# Fitting a minibinder to a plant dirigent protein

The surface this binder covers, on a dirigent protein from Brassicaceae, combines exposed strand edges, hydrophobic side chains between them, and neighbouring loops. The 75-residue minibinder lays a long strand along those edges and rests its helices alongside.

Target sequence: MYGYNPTSVEVAEAAQTNTSKTYFGSMFVMDCPITTLPNISSNIIGYAQGMTASASQTELGLLMILHFVFTEREYNGSTISILGRNLVFENVREMPVVGGSGLFRFARGYAEGKTYSLDVKSGNATLEYNVFILHP

Starting binder: SDDAITPLDDDDDGGGRRRVRVHVHVQKQFGPTHLRQARHLAERNPEVRAVFDAAARDSNLSERERLYFIAAVIQ

A model of the two together, with the target as the first chain:
């Protein structure tokens, strides 16, 4: 039961994080596989890499850097970059697309994030992102 | 059968909108410190408290499982 290999790990806390009503000052780094279908056993098409920080002293929410790196087919090596605020208790969390590379060069738009499933016994979560890209 | 990237709305071939749908698989490791922090949040944040209380009413989740749920949602 020990020695899990997590895909999201806490890398920092402030002294006040433990007493904060919003977990203020915590930071996580992530490197999570992504799939087209919600089942983890489906084909991995890339990785979500990034960082989150609890950056508000008044609202429970995350400043998110979310970078999708694609590794399959014609999208191999292309990326989408998202920088925004994730208010974790909202059903749909909207965050802007700030750029991309490869097939997504000059990407702008927004992403809608949702919790697809959460397994409270394992601590595993599947998040669904619909990214709407406006391109020239 | 659907690709991850589908056209949503197109202008003439020079522009348009695309939808990319992906599922991100997150695995976190929570120790006693994270559960204690989740309990403190439930005590100090009305939104967290409401989620914590609803889980007790609406499911068979133990206190520990509810704290895992809180930790997973806010991380």
């Amino acid at each position: 039961m020990y020695g899990y290999n997590p895909t999201s790990v806490e890398v920092a806390e402030a002294a006040q994080t433990n007493t904060s009503k919003t977990y203020f000052g915590s930071m996580f780094v992530m490197d999570c596989p992504i799939t087209t279908l919600p089942n983890i056993s489906s084909n991995i098409i890339g990785y979500a890499q990034g960082m989150t920080a609890s950056a508000s002293q008044t609202e429970l929410g995350l400043l998110m850097i979310l970078h999708f790196v694609f590794t399959e087919r014609e999208y191999n090596g292309s990326t989408i970059s998202i920088l925004g605020r994730n208010l974790v208790f909202e059903n749909v969390r909207e965050m802007p697309v700030v750029g991309g590379s490869g097939l997504f060069r000059f990407a702008r738009g927004y992403a809608e994030g949702k919790t697809y499933s959460l397994d409270v016994k394992s601590g595993n979560a599947t998040l669904e992102y619909n990214v709407f890209i406006l391109h020239p | 059968s659907d690709d991850a990237i589908t056209p949503l709305d197109d202008d003439d071939d020079g522009g348009g909108r695309r939808r990319v749908r992906v599922h991100v698989h997150v695995q976190k490791q929570f120790g006693p410190t994270h559960l204690r922090q989740a309990r403190h949040l439930a005590e100090r944040n009305p939104e967290v408290r409401a989620v914590f209380d609803a889980a007790a009413r609406d499911s068979n989740l133990s206190e520990r499982e509810r704290l895992y749920f809180i930790a997973a949602v806010i991380q």

All structures and binding effects here are computed predictions, with no experimental measurements behind them. Each mutant is compared with the baseline, the best design so far, and every swap is in the binder.

## The strand and its flanking contacts

E47L changes a glutamate in the binder's second helix that rests against target F89. Predicted affinity holds steady, and the swap is dropped. Leucine meets the same ring, apparently offering little beyond what glutamate's carbon chain supplies.

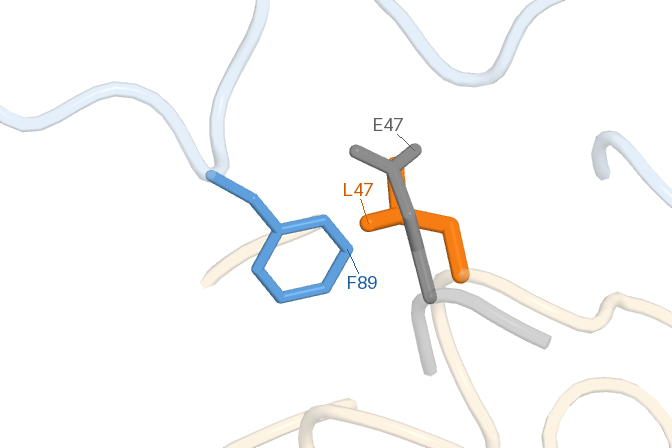
E47L beside target F89, with the old side chain gray, the new one orange and target residues blue. The close-ups each come from a single predicted structure, whose polar contacts are dashed; a bond that most other predictions lack is treated as absent in the text.

L8F+V24Y alters a loop leucine touching target F132 and a strand valine among target C32, I34, A48, F68 and Y129. Computed binding stays level, so neither is kept. Tyrosine adds target L66 and L127, while phenylalanine reaches target F70, Y75 and F104. Binder I5 loses those last two, so the mutant may largely be trading contacts.

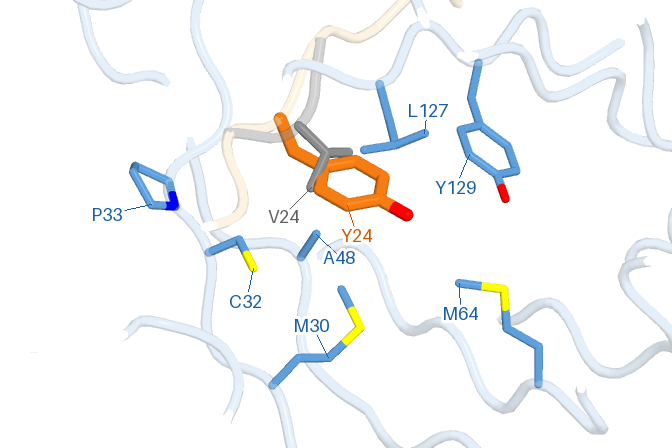
V24Y among target C32, A48, L127 and Y129.

G16H gives a side chain to a loop glycine whose backbone hydrogen-bonds to target H135. The swap is expected to make little difference and is set aside. Histidine keeps the bond and leans on H135, but binder L8 loses target F132, perhaps offsetting the addition.

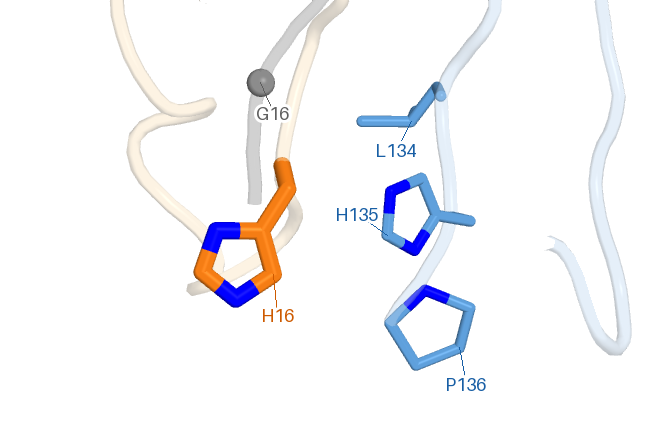
G16H near target L134, H135 and P136.

## The third helix and the patch around target L118

A72I enlarges an alanine in the third helix that touches target L118. With predicted affinity about the same, alanine stays. Isoleucine also reaches target G123, but this extra nonpolar contact seems insufficient.

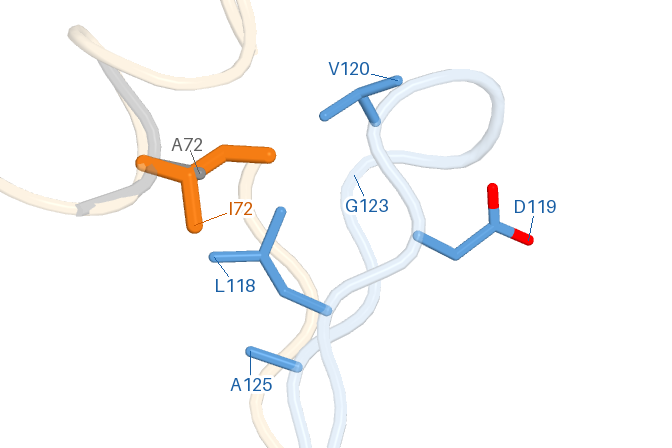
A72I near target L118, V120, G123 and A125.

A72Y puts an aromatic ring at the same site beside target L118. Computed binding goes up, and this mutant becomes the baseline. Tyrosine lies against target L118, G123 and A125 and hydrogen-bonds to the backbone of the latter two. Binder K28 gains a backbone bond to target G123, but it does so with isoleucine too, making tyrosine's reach and hydroxyl the likelier explanation.

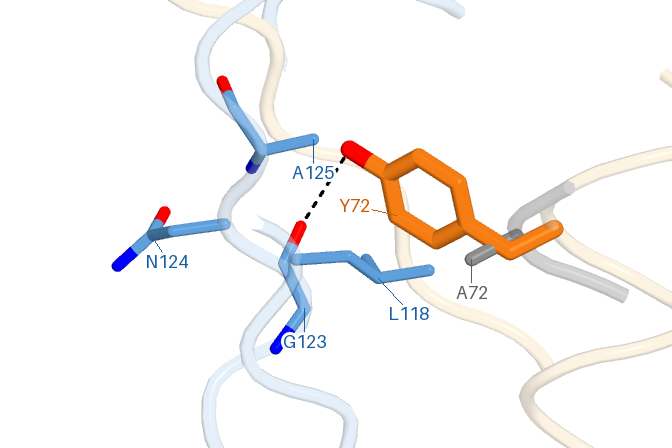
A72Y near target L118, G123, N124 and A125.

## The strand's ends and the first helix

R17E reverses the charge of a loop residue that only grazes target I133 and L134. Predicted affinity is essentially unchanged, as is the baseline. Glutamate settles against L134, where a nonpolar neighbour probably has little preference between charges.

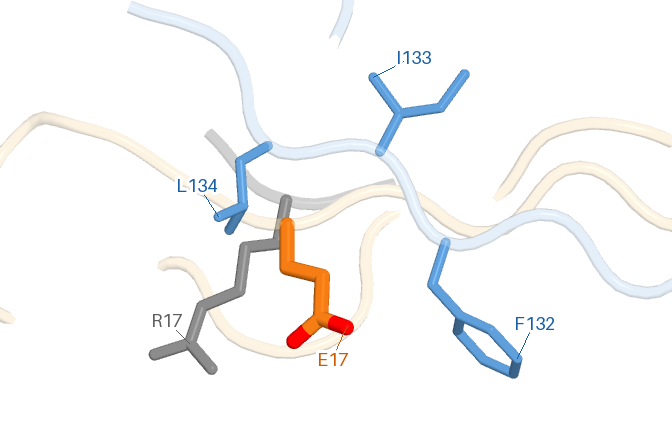
R17E beside target F132, I133 and L134.

R18L+Q37R changes a strand arginine contacting target L103, F104, I133 and H135, and a first-helix glutamine hydrogen-bonded to target E13, N18 and Y23. The pair is expected neither to help nor to hurt, and is dropped. Leucine keeps the backbone pairing but loses the side-chain hydrogen bonds, while the new arginine forms salt bridges with target E10 and E13. These effects may cancel, or competition from water may leave the bridges worth little.

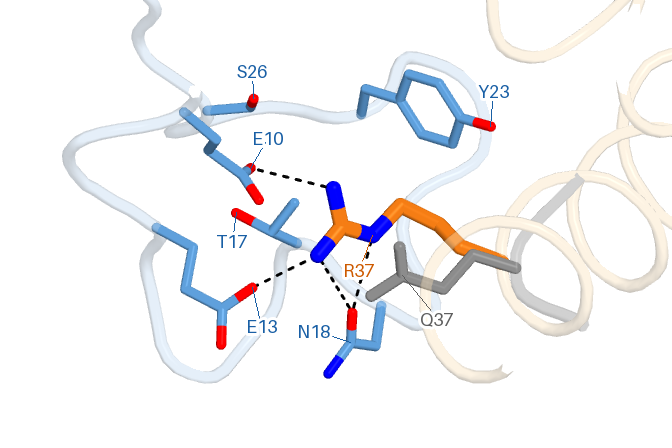
Q37R among target E10, E13, N18 and Y23.

F30L+T33S trims a loop phenylalanine touching target F28 and a first-helix threonine with no lasting target contact. Predicted affinity increases, and both swaps join A72Y in the baseline. Neither new residue holds a steady contact, so the contacts do not explain the gain, and neither swap can be credited alone.

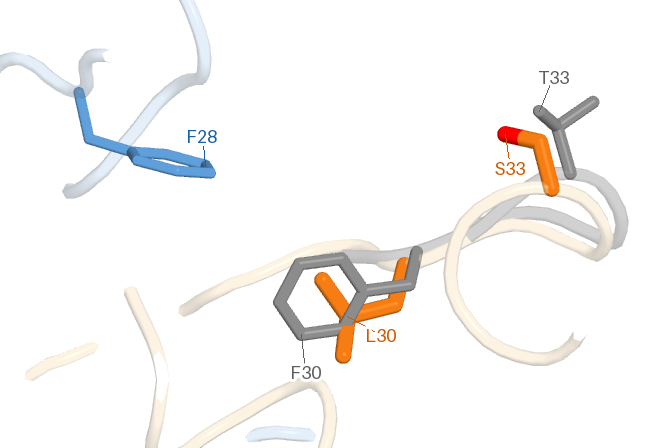
F30L+T33S near target F28.

R17P+Q27K changes the loop arginine beside target L134 and a strand glutamine that pairs with target T7 and S8, touches P6 and G123, and hydrogen-bonds to S122 and N124. Computed binding hardly moves, and the baseline stands. Proline makes only glancing contact. Lysine loses target N124 and G123 but reaches Y2 and retains the backbone pairing, which may matter more.

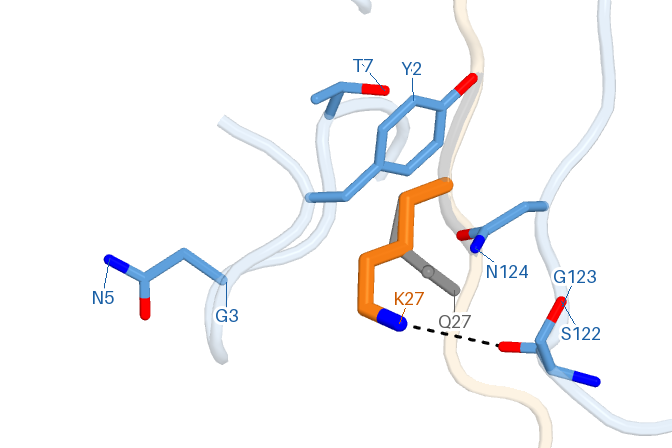
Q27K near target Y2, T7, S122 and N124.

R18K+Q27H+E47G revisits that glutamine, along with the arginine beside target I133 and H135 and the glutamate on target F89. The mutant has similar predicted affinity and is not kept. Lysine preserves arginine's contacts, histidine still bonds to target T7, S122 and N124, and glycine lets go of F89. Unless the other swaps compensate, binder E47 contributes little.

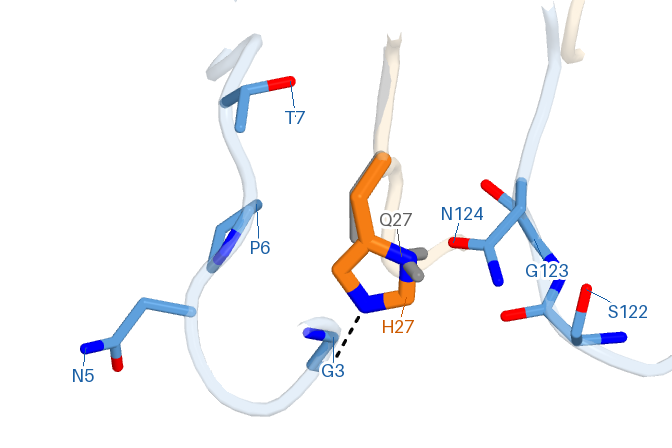
Q27H near target G3, P6, S122 and N124.

L41K puts a charge on a first-helix position lying against target K21 and T22. Computed binding goes down, so leucine remains. Lysine hydrogen-bonds to the backbone of target T17, N18 and S20, but leaves T22, and binder Q27 loses contacts too. The new bonds may not repay the cost of stripping water from a charged group.

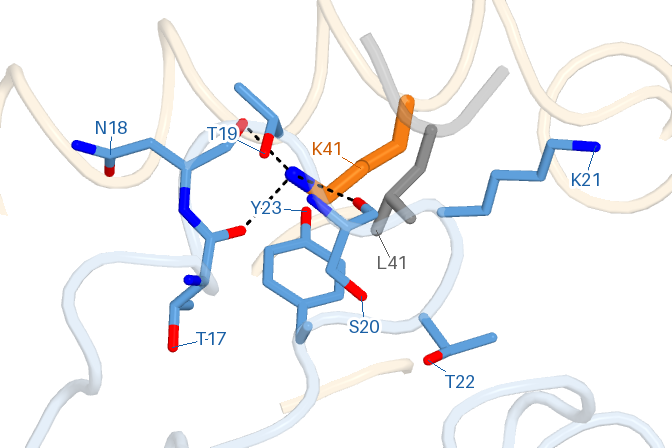
L41K beside target T17, N18, S20, K21 and T22.

## Around the target's aromatic residues

I5V shortens an isoleucine in the binder's first strand that touches target Y75 and F104. No real change in binding is predicted, and isoleucine stays. Valine leaves both rings and merely brushes target T36, suggesting that this contact is dispensable.

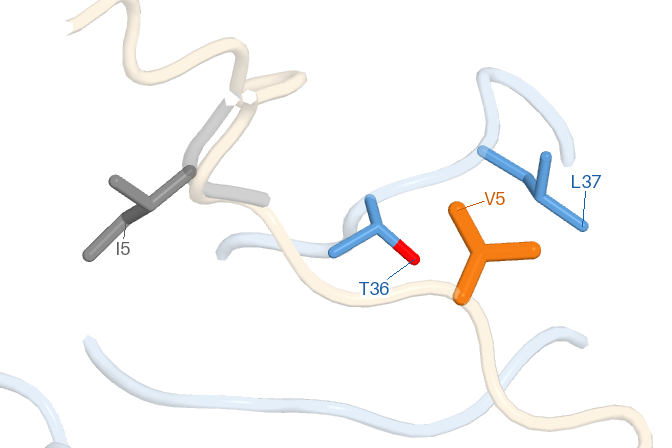
I5V near target T36 and L37, with the old binder laid onto the new pose.

V51L+V73A changes valines in the second and third helices, both against target F89. Predicted affinity decreases, and the pair is discarded. Leucine maintains contact, whereas alanine scarcely reaches target V88 and F89. Poorer cover of the ring is a plausible cause, although crowding by leucine cannot be excluded.

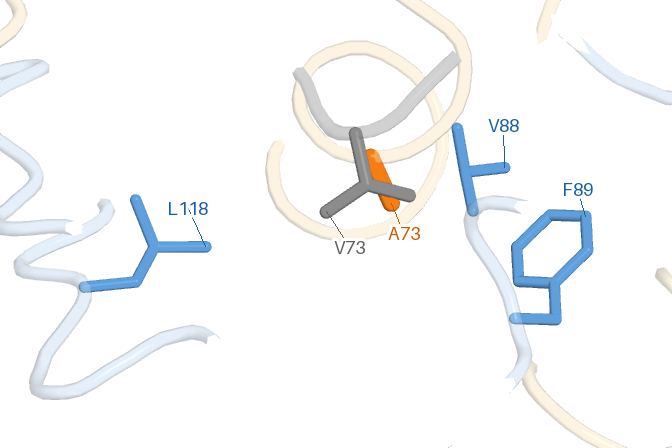
V73A near target V88, F89 and L118.

Q75F replaces the binder's terminal glutamine, which touches target F28 and bonds through its backbone to target T52. Computed binding is much the same, so the swap is left behind. Phenylalanine meets target Y23 and F28, but hydrogen bonds lost here and elsewhere may balance that aromatic contact.

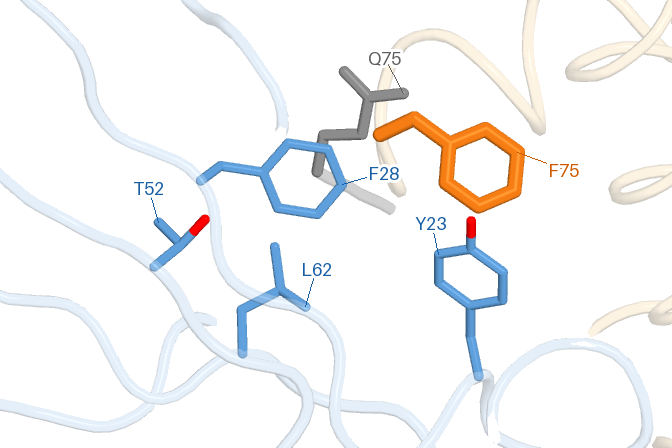
Q75F among target Y23, F28, T52 and L62.

## The strand's middle and the helical face

H23Y changes a strand histidine that pairs with target T35, hydrogen-bonds to T36 and E128, and lies against L37, P38 and T126. Predicted affinity stays put, and histidine is retained. Tyrosine keeps the bonds to target T35 and E128 and reaches Y116, suggesting that either polar ring fits.

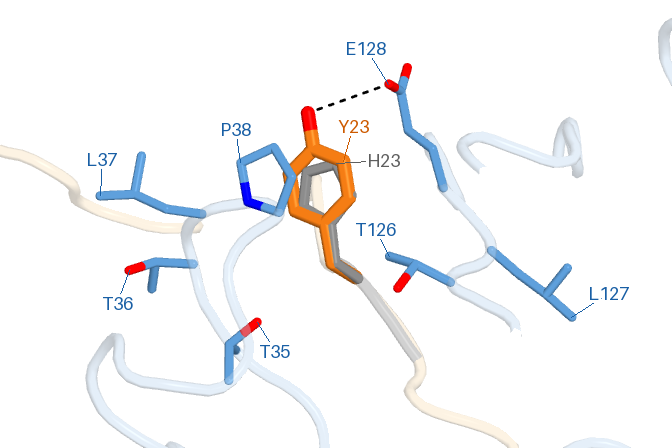
H23Y near target T35, L37, P38 and E128.

V22A+H34N shrinks a strand valine nestled against target I34, F68 and F70, and a first-helix histidine hydrogen-bonded to target E10. Together the swaps are expected to hurt, and neither is kept. Alanine preserves backbone pairing but, of those side chains, touches only F68, while asparagine loses the E10 bond. Reduced hydrophobic burial, the missing bond or both could be responsible.

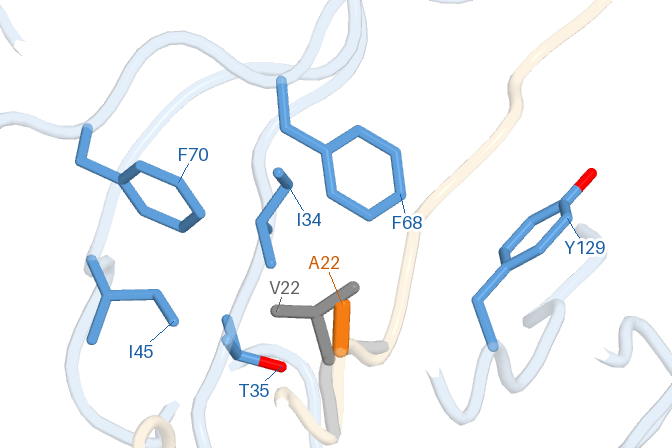
V22A among target I34, F68, F70 and Y129.

H34D+Q37M+F69K changes that same histidine, the glutamine bonded to target E13, N18 and Y23, and a third-helix phenylalanine on target L118. Computed binding goes up, and all three enter the baseline. Aspartate hydrogen-bonds to target S8, methionine lies against target Y23 and F28, and lysine stretches along target L118 and V120.

The pose also shifts, moving the strand pairing by two residues: binder V20 now pairs with target I133, as binder R18 did before. Because strand side chains alternate sides, this keeps the valines facing the hydrophobic surface. The gain may come from the whole rearrangement and cannot be assigned to one swap.

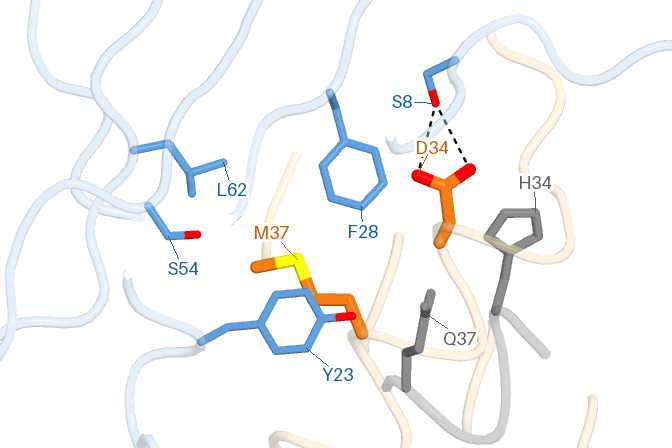
H34D+Q37M near target S8, Y23 and F28, with the old binder laid onto the new pose.

## The whole interface

The best design carries F30L+T33S+H34D+Q37M+F69K+A72Y, and its predicted binding is far better than the starting binder's.

Final binder: SDDAITPLDDDDDGGGRRRVRVHVHVQKQLGPSDLRMARHLAERNPEVRAVFDAAARDSNLSERERLYKIAYVIQ

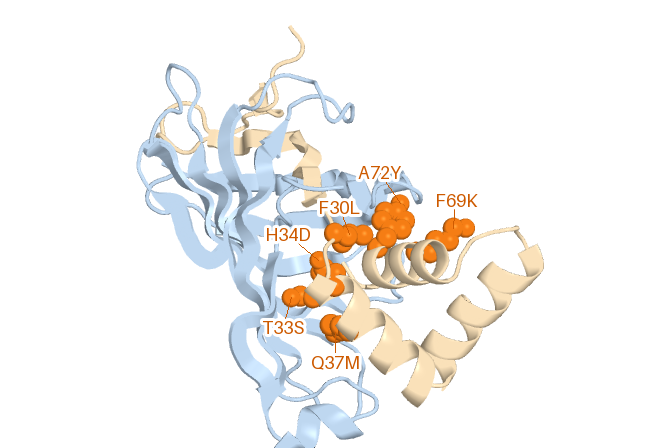
The final complex, with the target pale blue, the binder pale orange and side chains that differ from the start as orange spheres.

The predictions favor a long strand paired with the target's backbone from A125 to H135. In the final pose, binder V22, V24 and V26 supply nonpolar side chains to target I80, I34, F68, C32 and Y129. On the other face, binder H23, H25 and Q27 supply hydrogen bonds.

On the helices, the best-isolated preference is tyrosine at binder position 72, which combines contact with target L118 and hydrogen bonds to nearby backbone, finally at target Y116 and S117. The favored design also places nonpolar binder M37 and L41 by target Y23 and T22, and binder V48 and V73 on target F89. Binder L30 and S33 are supported only as a pair, and D34, M37 and K69 only as a group.

The predictions argue against lysine at binder position 41 and against the combinations that cut V22 or V73 to alanine. Extra salt bridges or peripheral contacts should not be assumed to raise predicted affinity.